Tuning a nanobody against a Bacteroidota transposase

A binder at this site had to satisfy two kinds of chemistry at once. The surface, largely helical, mixed tyrosine rings and aliphatic side chains, which favor burial, with lysines, an asparagine and exposed backbone, which need hydrogen bonds from water or a partner. The target was a transposase from Bacteroidota, possibly just one domain of it, and the binder was a 126-residue nanobody. All structures and binding effects here were predictions, obtained by scoring modelled interfaces rather than by measurement.

Target sequence: MIGSNTRVCIYPKDVQRITGKTYRQARLYLNKVKDNLNKEPHQLISIEEFCGYSGLQMEHVLRCIVG

Starting nanobody: DVQLVESGGGLVQAGGSLRVSCAASGRTDSVDVYGWFRQAPGKEREFVAAINAFTDVTYYADSVKGRFTISRDSAKNTVYLQMNSLKPEDTAVYYCAAGLRFNRGTVPPPEKYNYWGQGTQVTVSS

Backbone model:
Amino acid sequence: MIGSNTRVCIYPKDVQRITGKTYRQARLYLNKVKDNLNKEPHQLISIEEFCGYSGLQMEHVLRCIVG
Amino acid sequence: DVQLVESGGGLVQAGGSLRVSCAASGRTDSVDVYGWFRQAPGKEREFVAAINAFTDVTYYADSVKGRFTISRDSAKNTVYLQMNSLKPEDTAVYYCAAGLRFNRGTVPPPEKYNYWGQGTQVTVSS
Repeated sequence: MIGSNTRVCIYPKDVQRITGKTYRQARLYLNKVKDNLNKEPHQLISIEEFCGYSGLQMEHVLRCIVG
Repeated sequence: DVQLVESGGGLVQAGGSLRVSCAASGRTDSVDVYGWFRQAPGKEREFVAAINAFTDVTYYADSVKGRFTISRDSAKNTVYLQMNSLKPEDTAVYYCAAGLRFNRGTVPPPEKYNYWGQGTQVTVSS
């Protein structure tokens, strides 16, 4: 399933759940990820992109994402 | 405007253990990666370990895997390097470094780290 064409996006609330950081810290981190991927602020970040940048295992991240 | 101060270096016998610390101050909320590097006399500075400042994912050079552990205490803004099973080859000045960007899950090369400490000497005698 890793590397399929299906994408699930990650949001600041998900990052909070995964890492225990504040919402502001999570949002700022995702902005850094977007900047490194040359994305505009309105563009979404996939879980695959987040895992690749952060070094977190995709299977562990997927367990923390609810809904 | 991140300042880094290493401490905890010293003389230790081979097989022994030592923990070095790196106290970070200033705009530490901007730091994306902390790293430990070392430089032996007459050699290039080499990567030892790194930790993602947001996720705490760790990375190690092959030469230290299983013997060294990088960790952080975010409340104290302090990064640690626990060094076990020390060998004379581990003798070096150990430098703490901080980078503002952790590029795509890879440890940044030395030139990408924005801030460096003064170093702390670790000497391992036989």

Residues were numbered sequentially along each chain, not by an antibody scheme. At the start, CDR1 hydrogen-bonded to target K32 and Y53. In CDR2, binder F54 lay against target V15, T19, K21, Q25 and Y29, while binder T55 and V57 covered target S54, G55 and L56. CDR3 met target N36, G52 and Y53. A script chose the substitutions, and each mutant was built on and compared with the current lead, initially this starting design.

The first mutant was R104->N, in CDR3, where the arginine grazed target L37, G52 and Y53. It was level with the current lead by the score and was not kept. The asparagine still brushed G52 and Y53, while binder N52 gained a hydrogen bond to target Y29 and binder T55 lost its bond to the target S54 backbone. The arginine's charge apparently contributed little here.

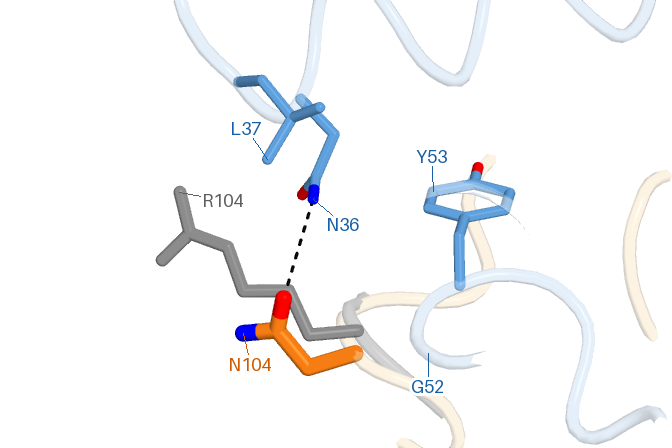
R104->N is shown near target N36, L37, G52 and Y53, with the old side chain gray, the new one orange and target residues blue. Throughout, dashed lines are the polar contacts of just the one model drawn; the description keeps to bonds found in a majority of the models.

S30->Q changed a CDR1 serine that made a backbone hydrogen bond with target K32. The score did not separate this mutant from the current lead. Glutamine kept the bond, as might be expected of a main-chain contact, although binder R101 lost its hydrogen bond to target N36.

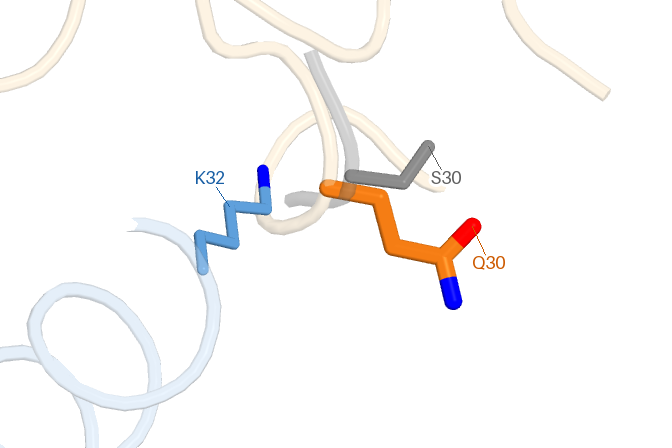
S30->Q is shown with target K32.

Next door, V31->Q replaced a valine in only faint contact with target K32. The result was again a tie. The glutamine found no stable partner. Binder D29 gained a backbone bond to K32, and binder T55 and R101 gained packing, but the hydrogen bonds from binder D32, R101 and F102 disappeared. These changes may have offset each other.

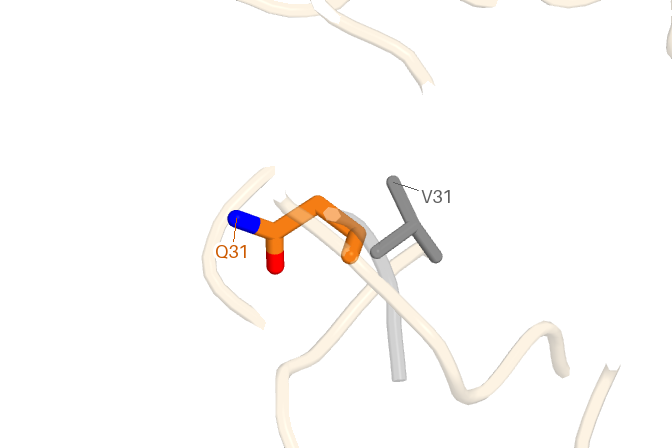
V31->Q is shown with the old binder laid onto the new pose and no target residue close enough to draw.

R101->K altered the CDR3 arginine that both hydrogen-bonded to and rested against target N36. By the score, the two designs were comparable, so arginine stayed. Lysine retained the packing without the bond, suggesting that another long, positively charged side chain could serve in this setting.

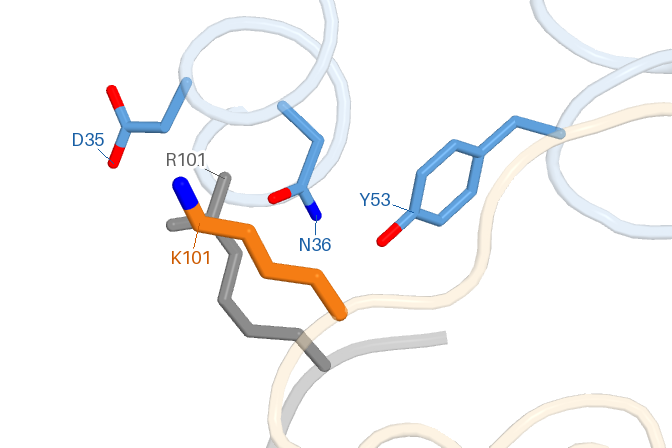
R101->K is shown with target D35, N36 and Y53.

In F102->E, the residue replaced was a CDR3 phenylalanine that packed against target Y53 and made a backbone hydrogen bond with it. This mutant was inferior by the score. It could not be placed reliably on the target, so its contacts were unknown. Burying a carboxylate against an aromatic ring would be costly, a plausible reason for the decline.

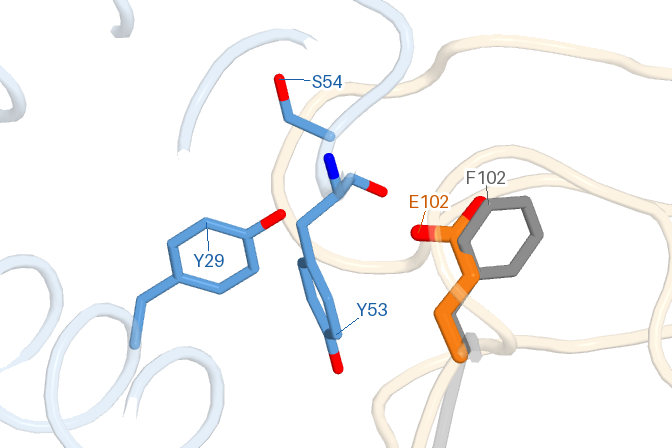
F102->E is shown with target Y29, Y53 and S54.

T55->I + V57->W changed two CDR2 residues. The threonine hydrogen-bonded to the target S54 backbone and touched L56, and the valine lay on G55 and L56. The score rated the pair inferior, and no dependable binding geometry emerged. Isoleucine lacks a hydroxyl and tryptophan might crowd the loop, but neither could be blamed individually.

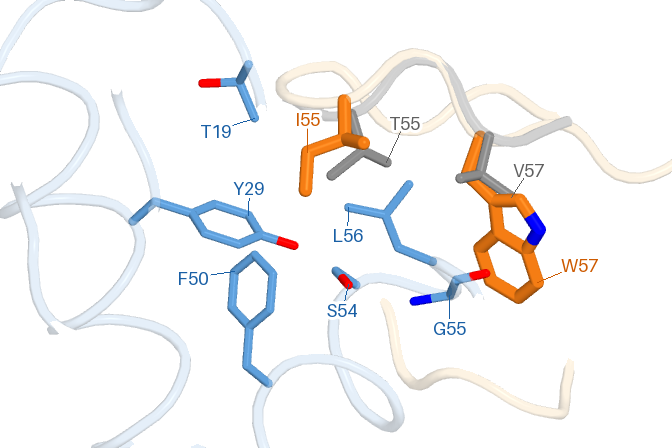
T55->I + V57->W is shown with target T19, Y29, F50, S54, G55 and L56.

D32->R + V57->T replaced the CDR1 aspartate that hydrogen-bonded to target Y53, along with the valine on target G55 and L56. An inferior score followed, with the pose left uncertain. A positive charge near target K32 could have been unfavorable, as could a hydroxyl on a nonpolar contact, and the two effects were not separated.

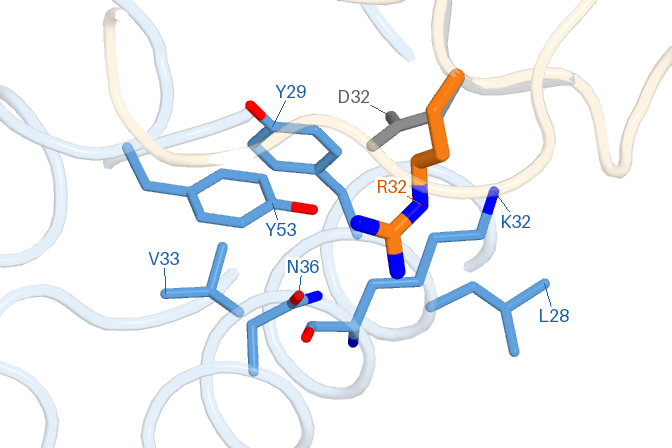
D32->R is shown with the mutant laid onto the earlier design's pose, near target L28, Y29, K32, V33, N36 and Y53.

A53->R put a long side chain in place of a CDR2 alanine that just reached target K21. The score was essentially unchanged, and the substitution was dropped. Arginine also only skimmed K21, while binder L100 gained a backbone bond to target K32. This position probably had room to spare.

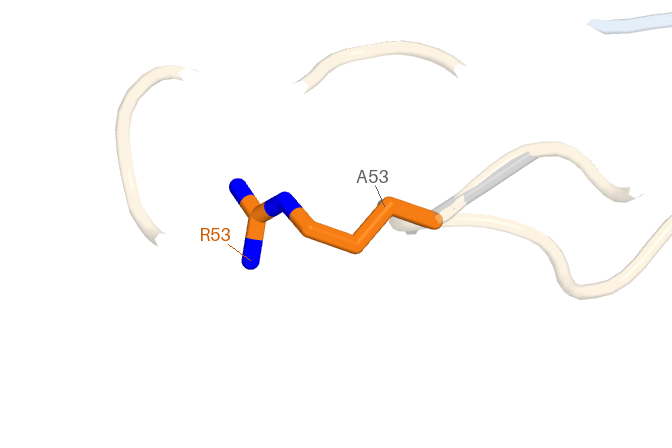
A53->R is shown with no target residue close enough to draw.

T55->Q + G105->Y changed the threonine on target S54 and L56 and a CDR3 glycine whose backbone hydrogen-bonded to the backbones of target G52 and Y53. The combination proved inferior by the score and gave no trustworthy pose. Glycine permits close main-chain approach, which tyrosine might have obstructed, but the longer side chain at 55 was an equally possible cause.

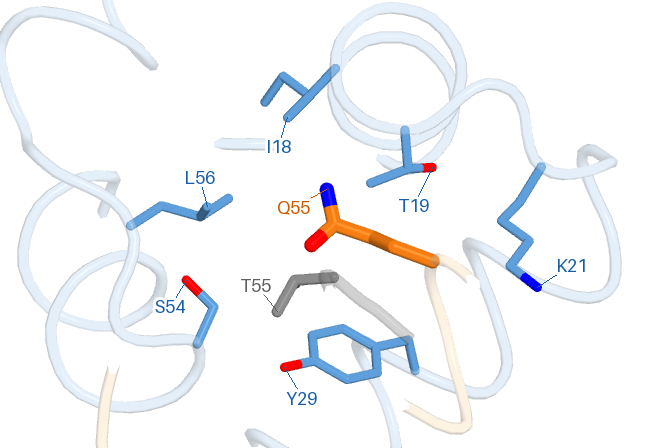
T55->Q is shown with target I18, T19, K21, Y29, S54 and L56.

N52->I replaced a CDR2 asparagine lying lightly against target Y29 and S54. It was superior by the score and became the current lead. Isoleucine merely brushed S54. Binder L100 gained a backbone bond to target K32, while binder F54 lost contact with target T19 and binder F102 lost its backbone bond to target Y53. The contacts did not explain the gain, though a nonpolar side chain may have suited this partly covered spot.

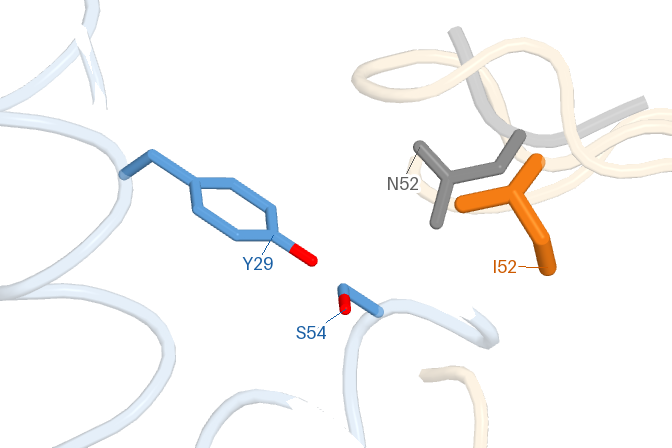
N52->I is shown with target Y29 and S54.

G99->A + N103->V changed two CDR3 residues, neither in stable contact with the target. This mutant scored as superior, and both substitutions were carried forward. The new residues also stayed off the target, but binder I52 now packed on target S54 and binder R104 on target Y53. Binder D32 lost its contacts with Y53, and binder L100 its bond to target K32. An indirect effect on loop shape seemed likely, though neither substitution could be credited alone.

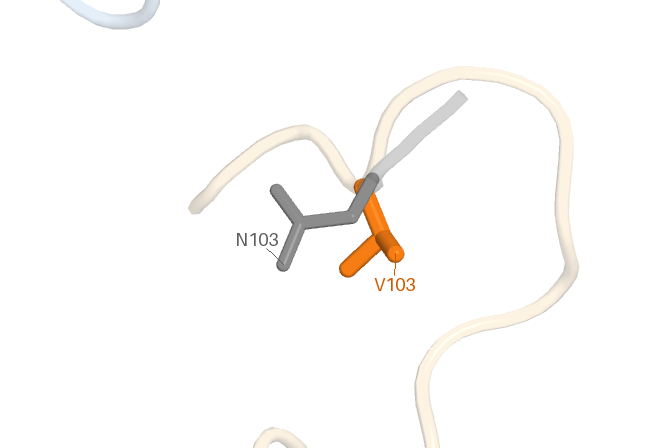
N103->V is shown with no target residue close enough to draw.

F102->L returned to the phenylalanine, which by now packed only on target Y53. By the score, the mutant was far superior, and it took over as the current lead. Leucine nestled among target Y29, K32, V33, N36 and Y53 and made a backbone hydrogen bond with N36. Binder L100 regained its bond to target K32, while binder D32 lost a salt bridge to that lysine. The branched side chain probably fitted a hollow that the rigid ring could not enter, and its nonpolar character suited walls that glutamate would not.

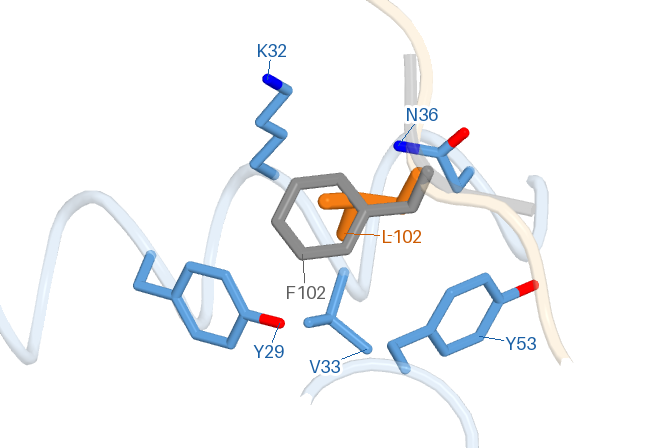
F102->L is shown with target Y29, K32, V33, N36 and Y53.

R101->I replaced the arginine hydrogen-bonded to target N36. The score placed this mutant far below the current lead, a strongly inferior result. Isoleucine hardly reached N36, and binder L102 lost both its backbone bond to N36 and its packing on target V33. Binder S30 lost its bond to target K32, although the salt bridge from binder D32 returned. The arginine seemed to help seat the neighboring leucine.

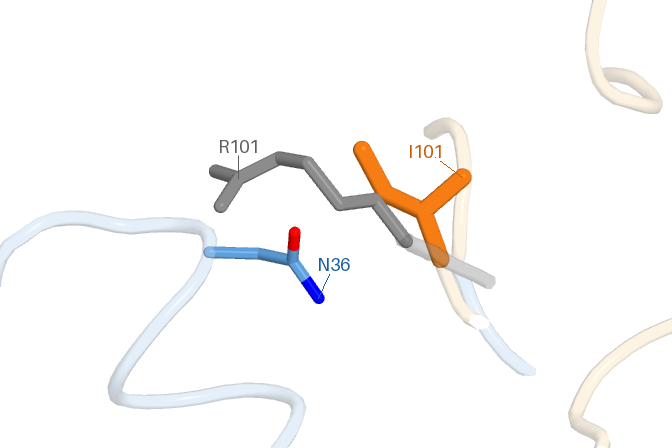
R101->I is shown with target N36.

A53->S added a hydroxyl to an alanine that no longer held any consistent target contact. It made no appreciable difference to the score and was not retained. Serine found no partner either, consistent with a tolerant position at the edge of the interface.

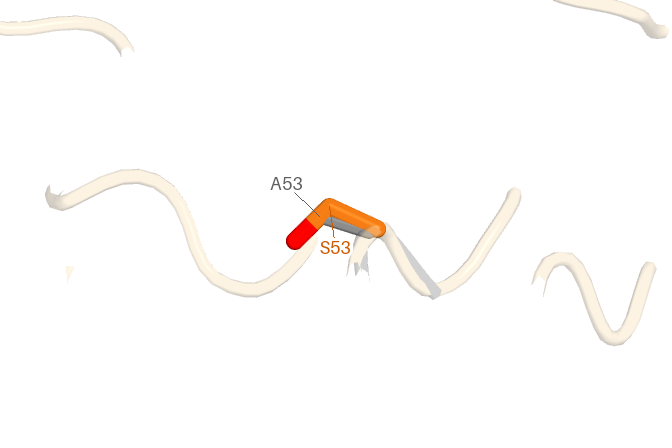
A53->S is shown with no target residue close enough to draw.

T55->S + R101->I combined changes to the threonine, which bonded to the target S54 backbone and packed on S54 and L56, and to the arginine bonded to target N36. The pair was far inferior by the score, and the model could not settle on a pose. Since R101->I alone had caused a large decline, this result said little about the serine.

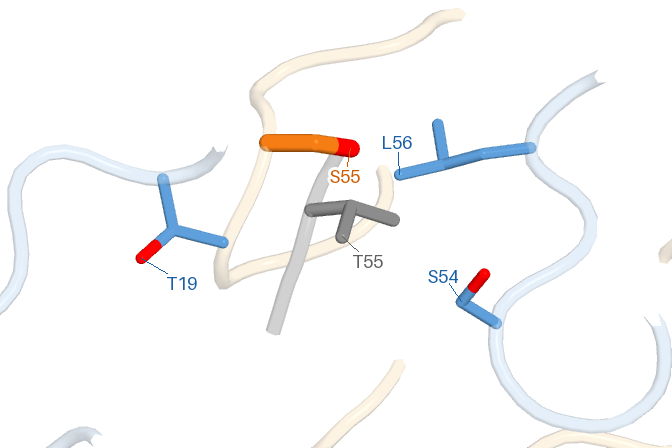
T55->S is shown with target T19, S54 and L56.

R101->S put a short polar residue in place of the arginine bonded to target N36. It came out inferior by the score. Serine made no lasting target contact, and binder L102 lost its packing and backbone bond with N36. New contacts from binder D32 to target K32 and binder V57 to target L56 did not compensate. Together with the lysine and isoleucine results, this suggested a need for length and a polar, perhaps positive, tip.

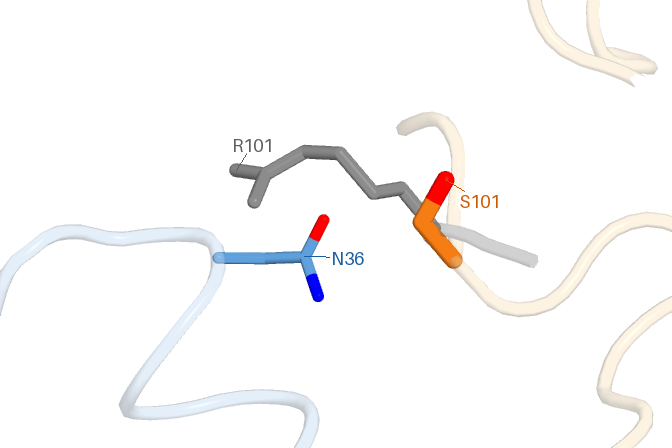
R101->S is shown with target N36.

T55->S on its own removed one methyl group from the threonine that bonded to target S54 and packed on S54 and L56. The score judged it inferior, and threonine stayed. Serine preserved all those contacts, so they offered no explanation. The methyl group may have improved the fit or held the hydroxyl in place.

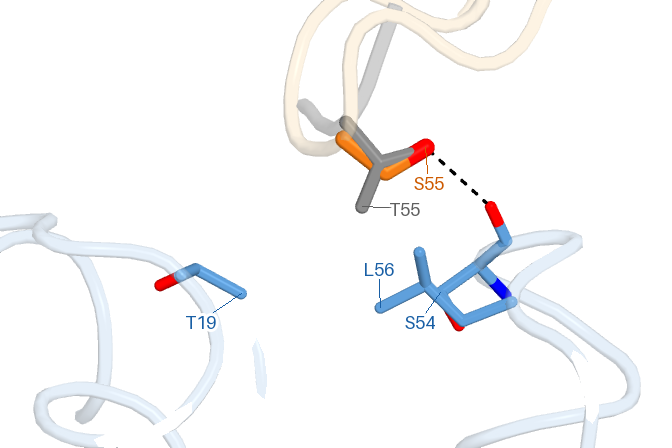
T55->S is shown with target T19, S54 and L56.

The best design overall carried N52->I + G99->A + F102->L + N103->V. It was far superior to the start by the score, and its interface was predicted with confidence.

Final nanobody: DVQLVESGGGLVQAGGSLRVSCAASGRTDSVDVYGWFRQAPGKEREFVAAIIAFTDVTYYADSVKGRFTISRDSAKNTVYLQMNSLKPEDTAVYYCAAALRLVRGTVPPPEKYNYWGQGTQVTVSS

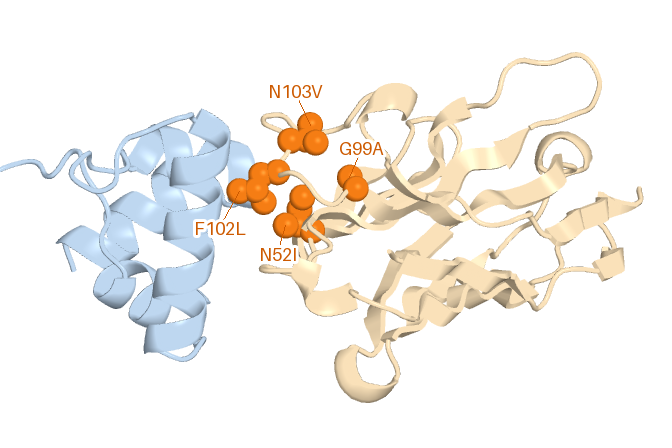
The whole final complex is shown with the target pale blue, the binder pale orange and side chains that differ from the start as orange spheres.

For this target, the predictions favored a branched nonpolar residue, leucine, at binder 102, set among target Y29, K32, V33, N36 and Y53. Beside it they favored a long side chain at 101 reaching N36, with arginine retained and lysine tolerated before the leucine was introduced. In CDR2 they favored threonine at 55 against target S54 and L56 and isoleucine at 52, and in CDR3 the pair A99 and V103. The modelled interface also rested on binder F54 against target V15, K21 and Y29, V57 against G55, R104 against E49, G52 and Y53, and backbone bonds from binder S30 and L100 to target K32 and from binder G105 to target G52. Binder 30, 31, 53 and 104 tolerated the substitutions tried. The predictions argued against glutamate at 102, isoleucine or serine at 101 and serine at 55, and more tentatively against changing 32, 57 or 105, which were only tested in pairs.